# Fitting a minibinder to a ribonuclease HI family protein

The target is a ribonuclease HI family protein from Berkelbacteria bacterium: MRELFVYSDGGARGNPGPAGAGAVIVDDRGETLREVSQPLGTMTNNQAEYWAVILILEQVLDLLQTGYVVDRVDYRMDSQLIVEQLAGNYRVKNLGLKPLFERVRSLLARLLVPIEFSHIPRRLNTQADALANQAMDAVMAGANYHVPTL

The starting design is a minibinder of 66 residues: QSVFKSEDEVDKDLLYEQMREKYKEGGQKKTQDFAAELYEKRPGSNKLLNAYQILLRKLRKEYDNQ

In silico complex, binder last:
């Protein structure tokens, strides 16, 4: 069984506030294959969480398009709400989140291997958390960055 | 008995035994707390996180569909 382990985190300093996305892709040998640290401008915590999912799923798809072979993707994040929404257990009614959720569904439709979304405690999500905080710091410092768009 | 065989290797059989005991004691929550304590001893260990995730999935299959 060859697996990819994906971790993401998104956050804001204020809700809404300066926001950032952090994520990593780890192979079954423990090697980090990809990292994301993306300043997002101003948005809510949940919007930042969804952007982290979008950005790292784009990296998963890119990795697979290079010929990387895996049997499944294990996706971990520390937001129970979003895990349940992505697993199909909760409906997404929020108008600010719904376009982001639909973008994730579009990316998932292109994924040709099984993916499982599961919750992990924040204490286990330290790599993604650090990358998200770096991105939030960049927003707060007025660094030059590109805001991703749907 | 330590689940860490070396700086970057994990004894998966021992980890499973210890996680299973925690799962029987207090389910997923107790097991996650245990894994977090181990991770604090080796912060950044992807091998620990990988093993934990695989083994937690195994435990959920064993106990969630009685």
């Amino acid at each position: 069984m060859r697996e990819l382990f994906v971790y993401s985190d998104g956050g804001a300093r204020g809700n809404p506030g300066p926001a950032g996305a952090g994520a990593v892709i780890v192979d079954d040998r423990g090697e980090t294959l990809r990292e994301v640290s993306q300043p997002l401008g101003t948005m809510t915590n949940n919007q930042a969480e969804y952007w982290a999912v979008i950005l790292i799923l784009e990296q998963v798809l890119d990795l697979l398009q290079t010929g990387y072979v895996v049997d499944r993707v294990d996706y971990r994040m520390d937001s129970q709400l979003i895990v349940e929404q992505l697993a199909g257990n909760y409906r997404v009614k929020n108008l600010g989140l719904k376009p982001l959720f639909e973008r994730v569904r579009s990316l998932l439709a292109r994924l040709l291997v099984p993916i499982e979304f599961s919750h992990i405690p924040r204490r286990l999500n330290t790599q993604a958390d650090a990358l998200a905080n770096q991105a939030m710091d960049a927003v707060m410092a007025g660094a030059n960055y590109h805001v991703p768009t749907l | 008995q330590s689940v860490f065989k070396s700086e970057d290797e994990v004894d998966k059989d021992l980890l499973y035994e210890q996680m299973r005991e925690k799962y029987k004691e207090g389910g997923q929550k107790k097991t996650q707390d245990f894994a977090a304590e181990l991770y604090e001893k080796r912060p950044g260990s992807n091998k620990l996180l990988n093993a934990y995730q695989i083994l937690l999935r195994k435990l959920r299959k064993e106990y969630d569909n009685q």

Helices 2 and 3 of the binder face a site in three parts. The target offers a sheet carrying F5, Y7 and R76, a loop running from D27 to T32, and a helix bearing R123, L124, T126 and Q127.

All structures and outcomes here are computed, and none has been tested by experiment. Each step makes one edit to the incumbent, the best design so far, and is judged against it.

## The edges of the site

Step 1. Does K47E, in helix 3, damage predicted binding to the target?

Result: It does, severely. K47 only grazes target R29 and G30, yet with glutamate the binder has no reliable modelled placement. Such light contact does not explain the loss, though a negative charge may sit badly near the target's acidic D27 and D28.

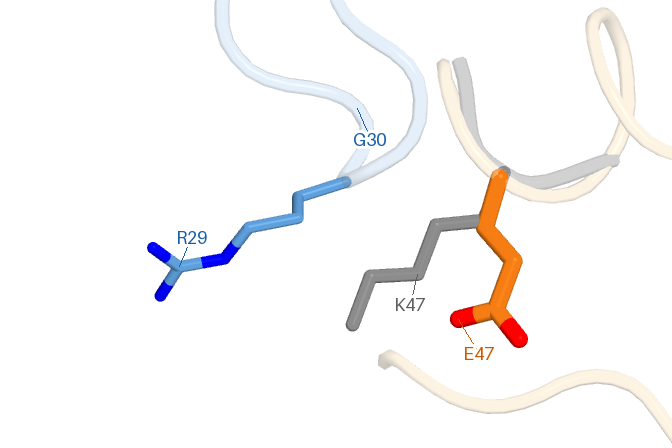
K47E laid onto the starting pose near target R29 and G30, with the old side chain gray, the new one orange and target residues blue. Dashes in these pictures mark polar contacts in a single prediction; only those that persist from model to model count as bonds in the text.

Step 2. Is predicted binding weaker or stronger with Q32A, in helix 2?

Result: Much weaker. Q32 rests against target P121, and the alanine variant cannot be placed with confidence. A methyl group may be too short to preserve that packing.

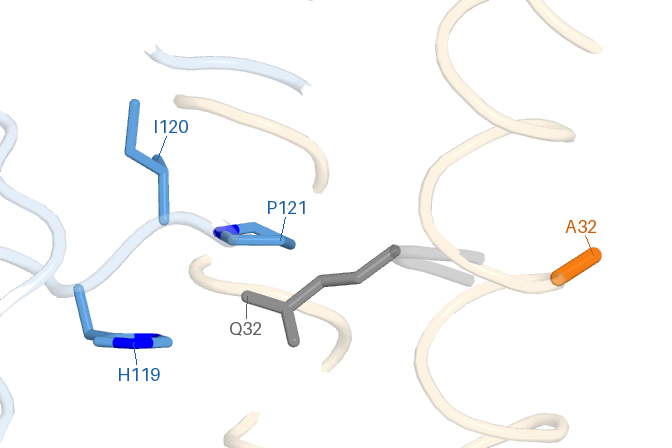
Q32A laid onto the starting pose near target H119, I120 and P121.

## Helix 3 against the loop and sheet

Step 3. Is N50V likely to strengthen binding?

Result: Yes, the prediction improves, and this variant becomes the incumbent. N50 packs against target F5 and hydrogen-bonds to the backbone of target D27. Valine gives up the bond, keeps F5 and adds contact with target D28. A nonpolar neighbour for the aromatic ring seems worth more than the bond.

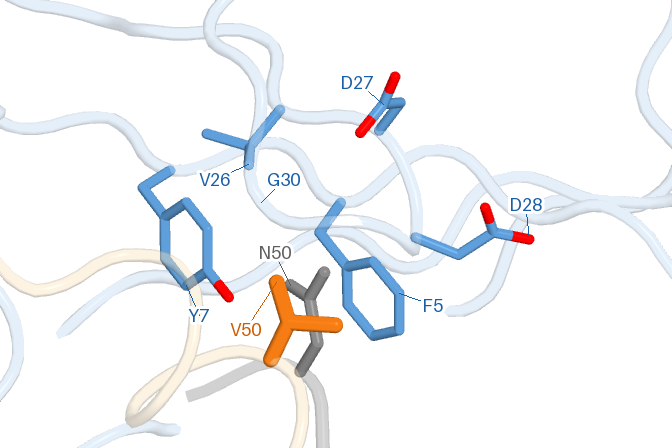
N50V with target F5, Y7, V26, D27, D28 and G30.

Step 4. True or false: with V50 in place, K47E changes predicted binding very little?

Result: False; it deteriorates. Lysine brushes target R29 and G30, whereas glutamate brushes only G30, and binder Y39 loses its packing against target T126. Both trials of this edit favor lysine, although its direct contacts are slim.

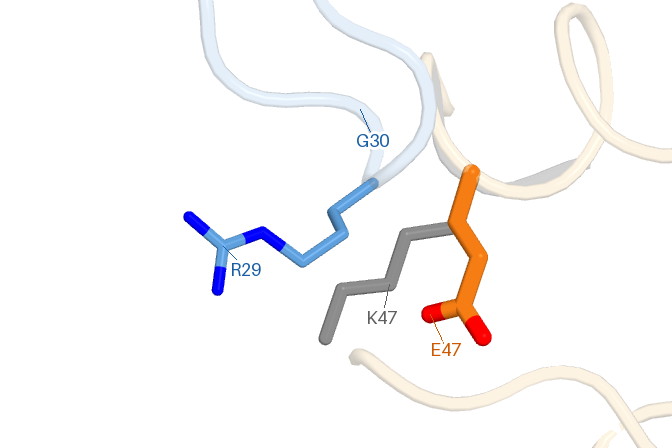
K47E beside target R29 and G30.

Step 5. How does the L56E variant fare against the incumbent in the predictions?

Result: Far better, and it takes over. L56, in helix 3, has no lasting contact with the target, while glutamate forms a salt bridge with target R76. Binder R57 also ceases to lie close to that like-charged arginine. The gain plausibly comes from giving R76 an oppositely charged partner.

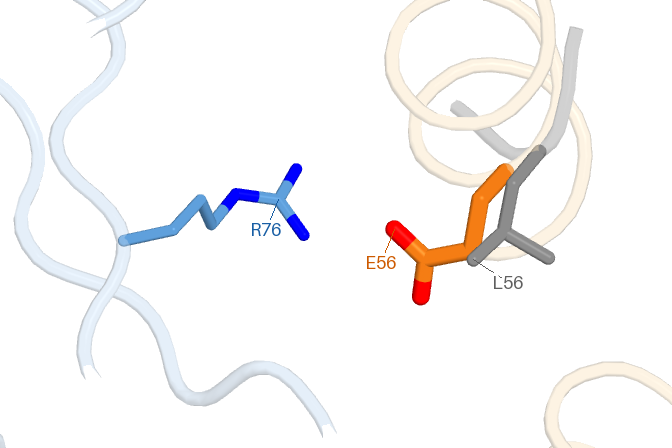
L56E beside target R76.

## Between target L124 and the sheet

Step 6. Might the A35R variant be expected to bind more poorly?

Result: Yes, much poorer binding is expected. A35, in helix 2, just reaches target L124. Arginine packs against that leucine but brings a positive charge close to target R76. Binder Q32 and A36 lose their packing, and binder N46 loses its hydrogen bond to target G30. New contacts along the target loop do not compensate, which suggests that bulk and repulsion shift the binder.

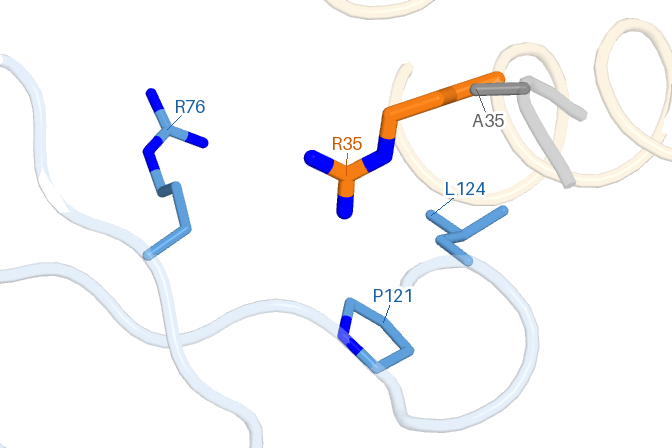
A35R with target R76, P121 and L124.

Step 7. Does L49V, in helix 3, harm modelled binding?

Result: It does, badly. Leucine spans target Y7 and L124, linking sheet and helix, but the shorter valine reaches only Y7. Binder Q53 trades its contacts with Y7 for a hydrogen bond to target R76, and binder N46 again loses its bond to target G30. Reach apparently matters here as well as hydrophobicity.

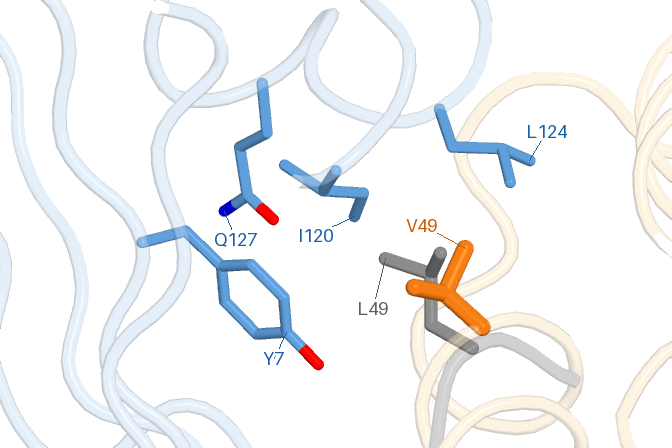
L49V with target Y7, I120, L124 and Q127.

Step 8. Should binding be weaker or stronger with Q53N, in helix 3?

Result: Stronger, by prediction, so this is the new incumbent. Q53 packs against target F5, Y7 and R76 and hydrogen-bonds to Y7. Asparagine keeps all of that, adds packing against target D74 and bonds to R76 through its own backbone. Binder R60 gains a hydrogen bond to target S118, although binder R57 moves back near R76. The shorter amide may let the helix settle closer to the sheet.

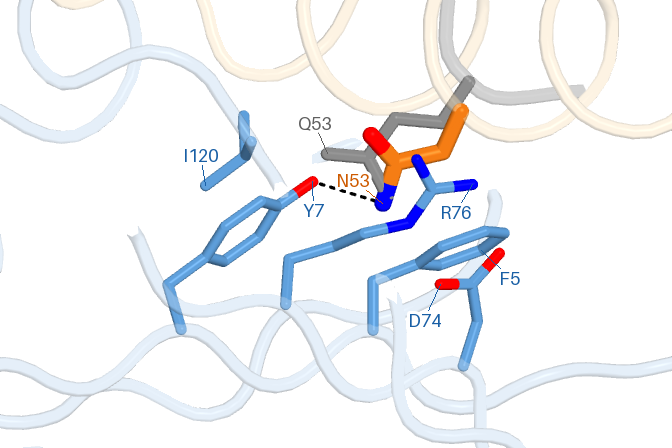
Q53N with target F5, Y7, D74, R76 and I120.

## The charged and polar contacts

Step 9. Is E40D, in helix 2, likely to strengthen binding?

Result: No, it is predicted to be neutral, and E40 stays. Either acid forms a salt bridge with target R123, whose long, flexible side chain can probably accommodate both lengths.

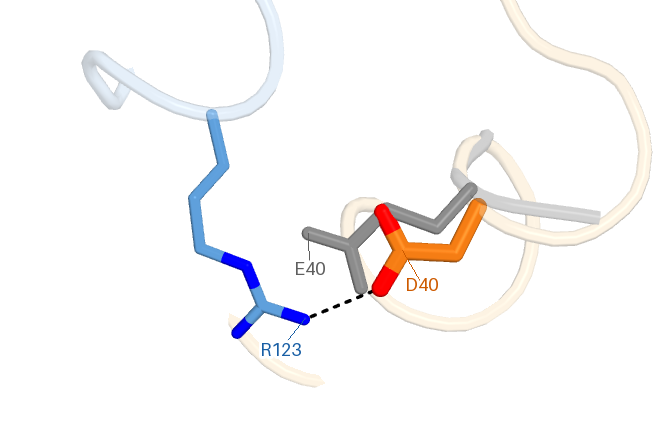
E40D beside target R123.

Step 10. True or false: now that N53 is present, the reversal E56L hardly changes predicted binding?

Result: False; it falls sharply. The salt bridge with target R76 disappears, and leucine finds no stable partner. Binder N53 loses its packing against target Y7 and its backbone bond to R76, while binder R60 lets go of target S118. Despite some added packing from helix 2, the acid seems necessary to hold this region together.

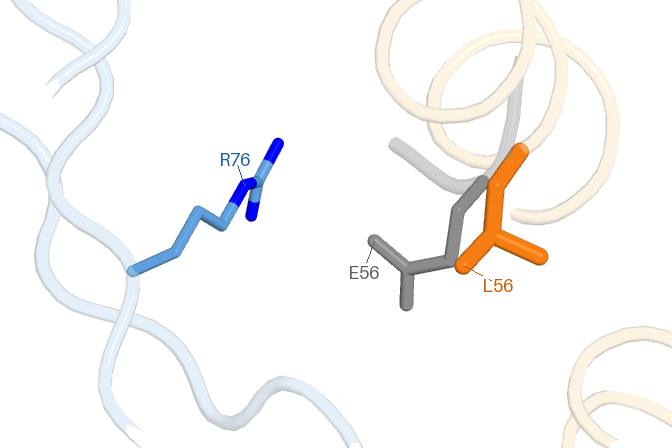
E56L beside target R76.

Step 11. How does D33N, in helix 2, fare in the predictions?

Result: About equally, so D33 is kept. It forms a salt bridge with target R123 in the starting design, but in the incumbent it only skims that arginine, as does asparagine. Its charge appears dispensable, perhaps because binder E40 pairs with R123.

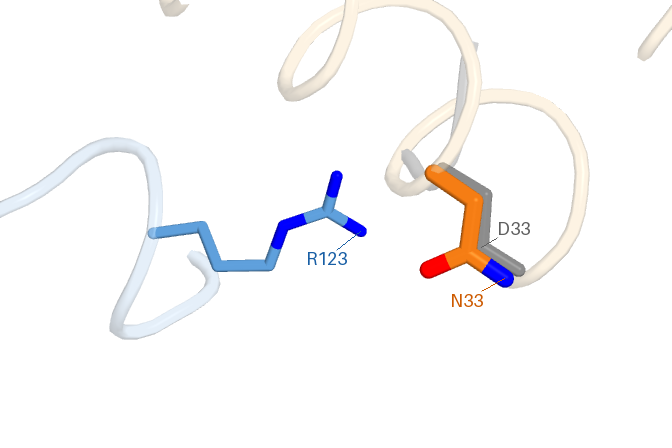
D33N beside target R123.

Step 12. Might N46D, in helix 3, be expected to weaken binding?

Result: Yes, a large loss is expected. Both residues pack against target V26 and G30 and hydrogen-bond to target T32 and Q127, but only asparagine bonds to the G30 backbone. Its amide can donate a hydrogen bond and a carboxylate cannot, which may explain the difference. Binder N53 also loses packing against target Y7, and binder R60 its bond to target S118.

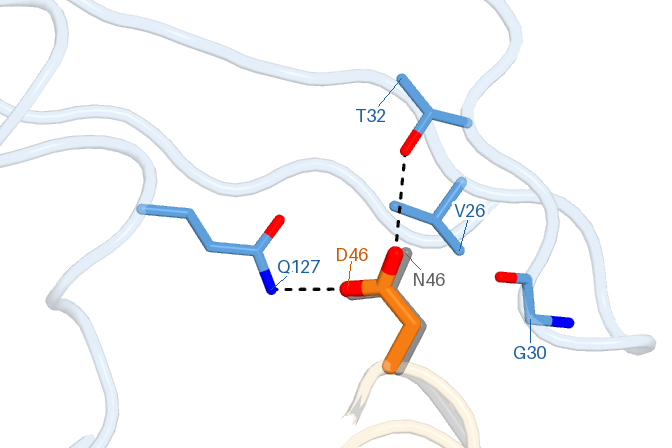
N46D with target V26, G30, T32 and Q127.

Step 13. Does E56D damage predicted binding?

Result: It doesn't; the prediction holds steady, and E56 remains. Aspartate keeps the salt bridge with target R76, and binder R57 no longer lies close to that arginine. Set beside the leucine results, this suggests that charge matters more than length at position 56.

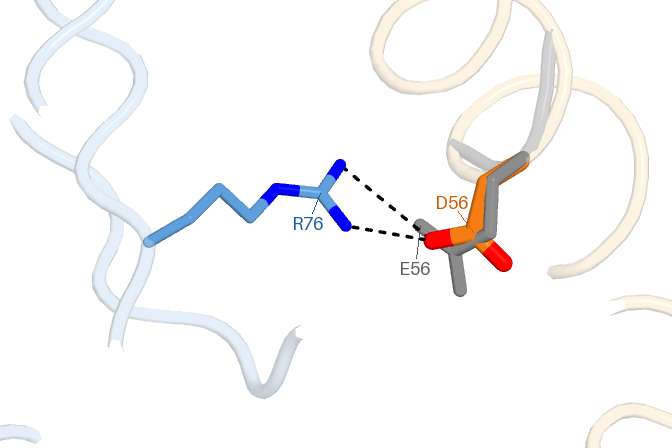
E56D beside target R76.

Step 14. Is modelled binding weaker or stronger with D33Y?

Result: Neither, and the incumbent stands. Like aspartate and asparagine, tyrosine makes only glancing contact with target R123. Such different side chains probably perform alike because the position lies at the fringe of the interface.

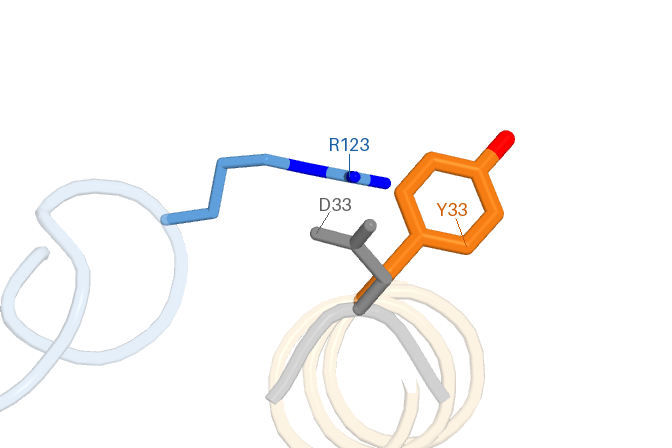
D33Y beside target R123.

## Packing on the sheet and the target helix

Step 15. Is I54F, in helix 3, likely to strengthen binding?

Result: No, the prediction is about the same, so I54 stays. Both side chains pack against target F5, while binder V50 exchanges contact with target D28 for target V26. The larger ring finds no additional partner.

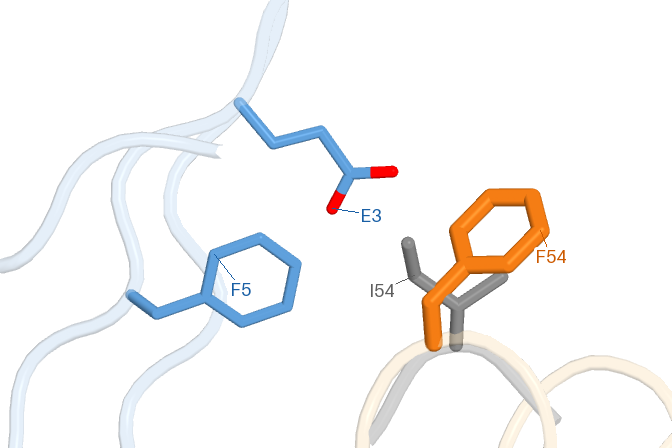
I54F with target E3 and F5.

Step 16. True or false: Y39K, in helix 2, leaves predicted binding nearly unchanged?

Result: False; it worsens. Tyrosine packs against target L124 and hydrogen-bonds to target T126. Lysine keeps the packing but loses the bond, and new contacts from binder A35 and A36 to L124 do not make up for it. Tyrosine's rigid ring may position its hydroxyl in a way that a flexible lysine cannot imitate.

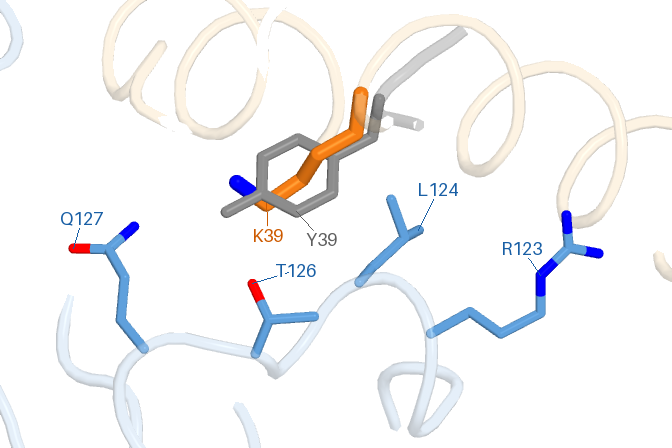
Y39K with target R123, L124, T126 and Q127.

## What this target asks of a binder

The best design carries N50V, L56E and Q53N. Its interface is modelled with confidence, and its predicted binding is far better than that of the starting design.

Its sequence is: QSVFKSEDEVDKDLLYEQMREKYKEGGQKKTQDFAAELYEKRPGSNKLLVAYNILERKLRKEYDNQ

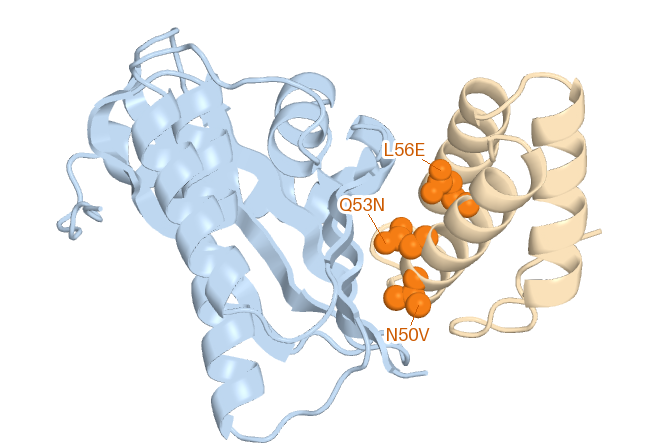
The final complex, with the target pale blue, the binder pale orange and the side chains that differ from the start as orange spheres.

Along binder helix 3, the predictions favor a nonpolar core with well-placed polar partners. L49 bridges target Y7 and L124, while V50 and either isoleucine or phenylalanine at 54 cover target F5. Asparagine suits position 46, against the target loop, and position 53, against the sheet. Position 56 wants an acid of either length for target R76. Binder R57 pairs with target E3 and D74, and binder R60 with target E116, though neither is tested by an edit.

Along binder helix 2, the predictions favor Q32 against target P121, alanine at 35, and Y39 reaching target L124 and T126. Either acid serves at 40, opposite target R123, and position 33 tolerates every side chain tried.

The predictions argue against an acid at binder position 46 or 47, shortening the side chain at 32 or 49, lysine at 39, and facing target R76 with arginine at 35 or leucine at 56.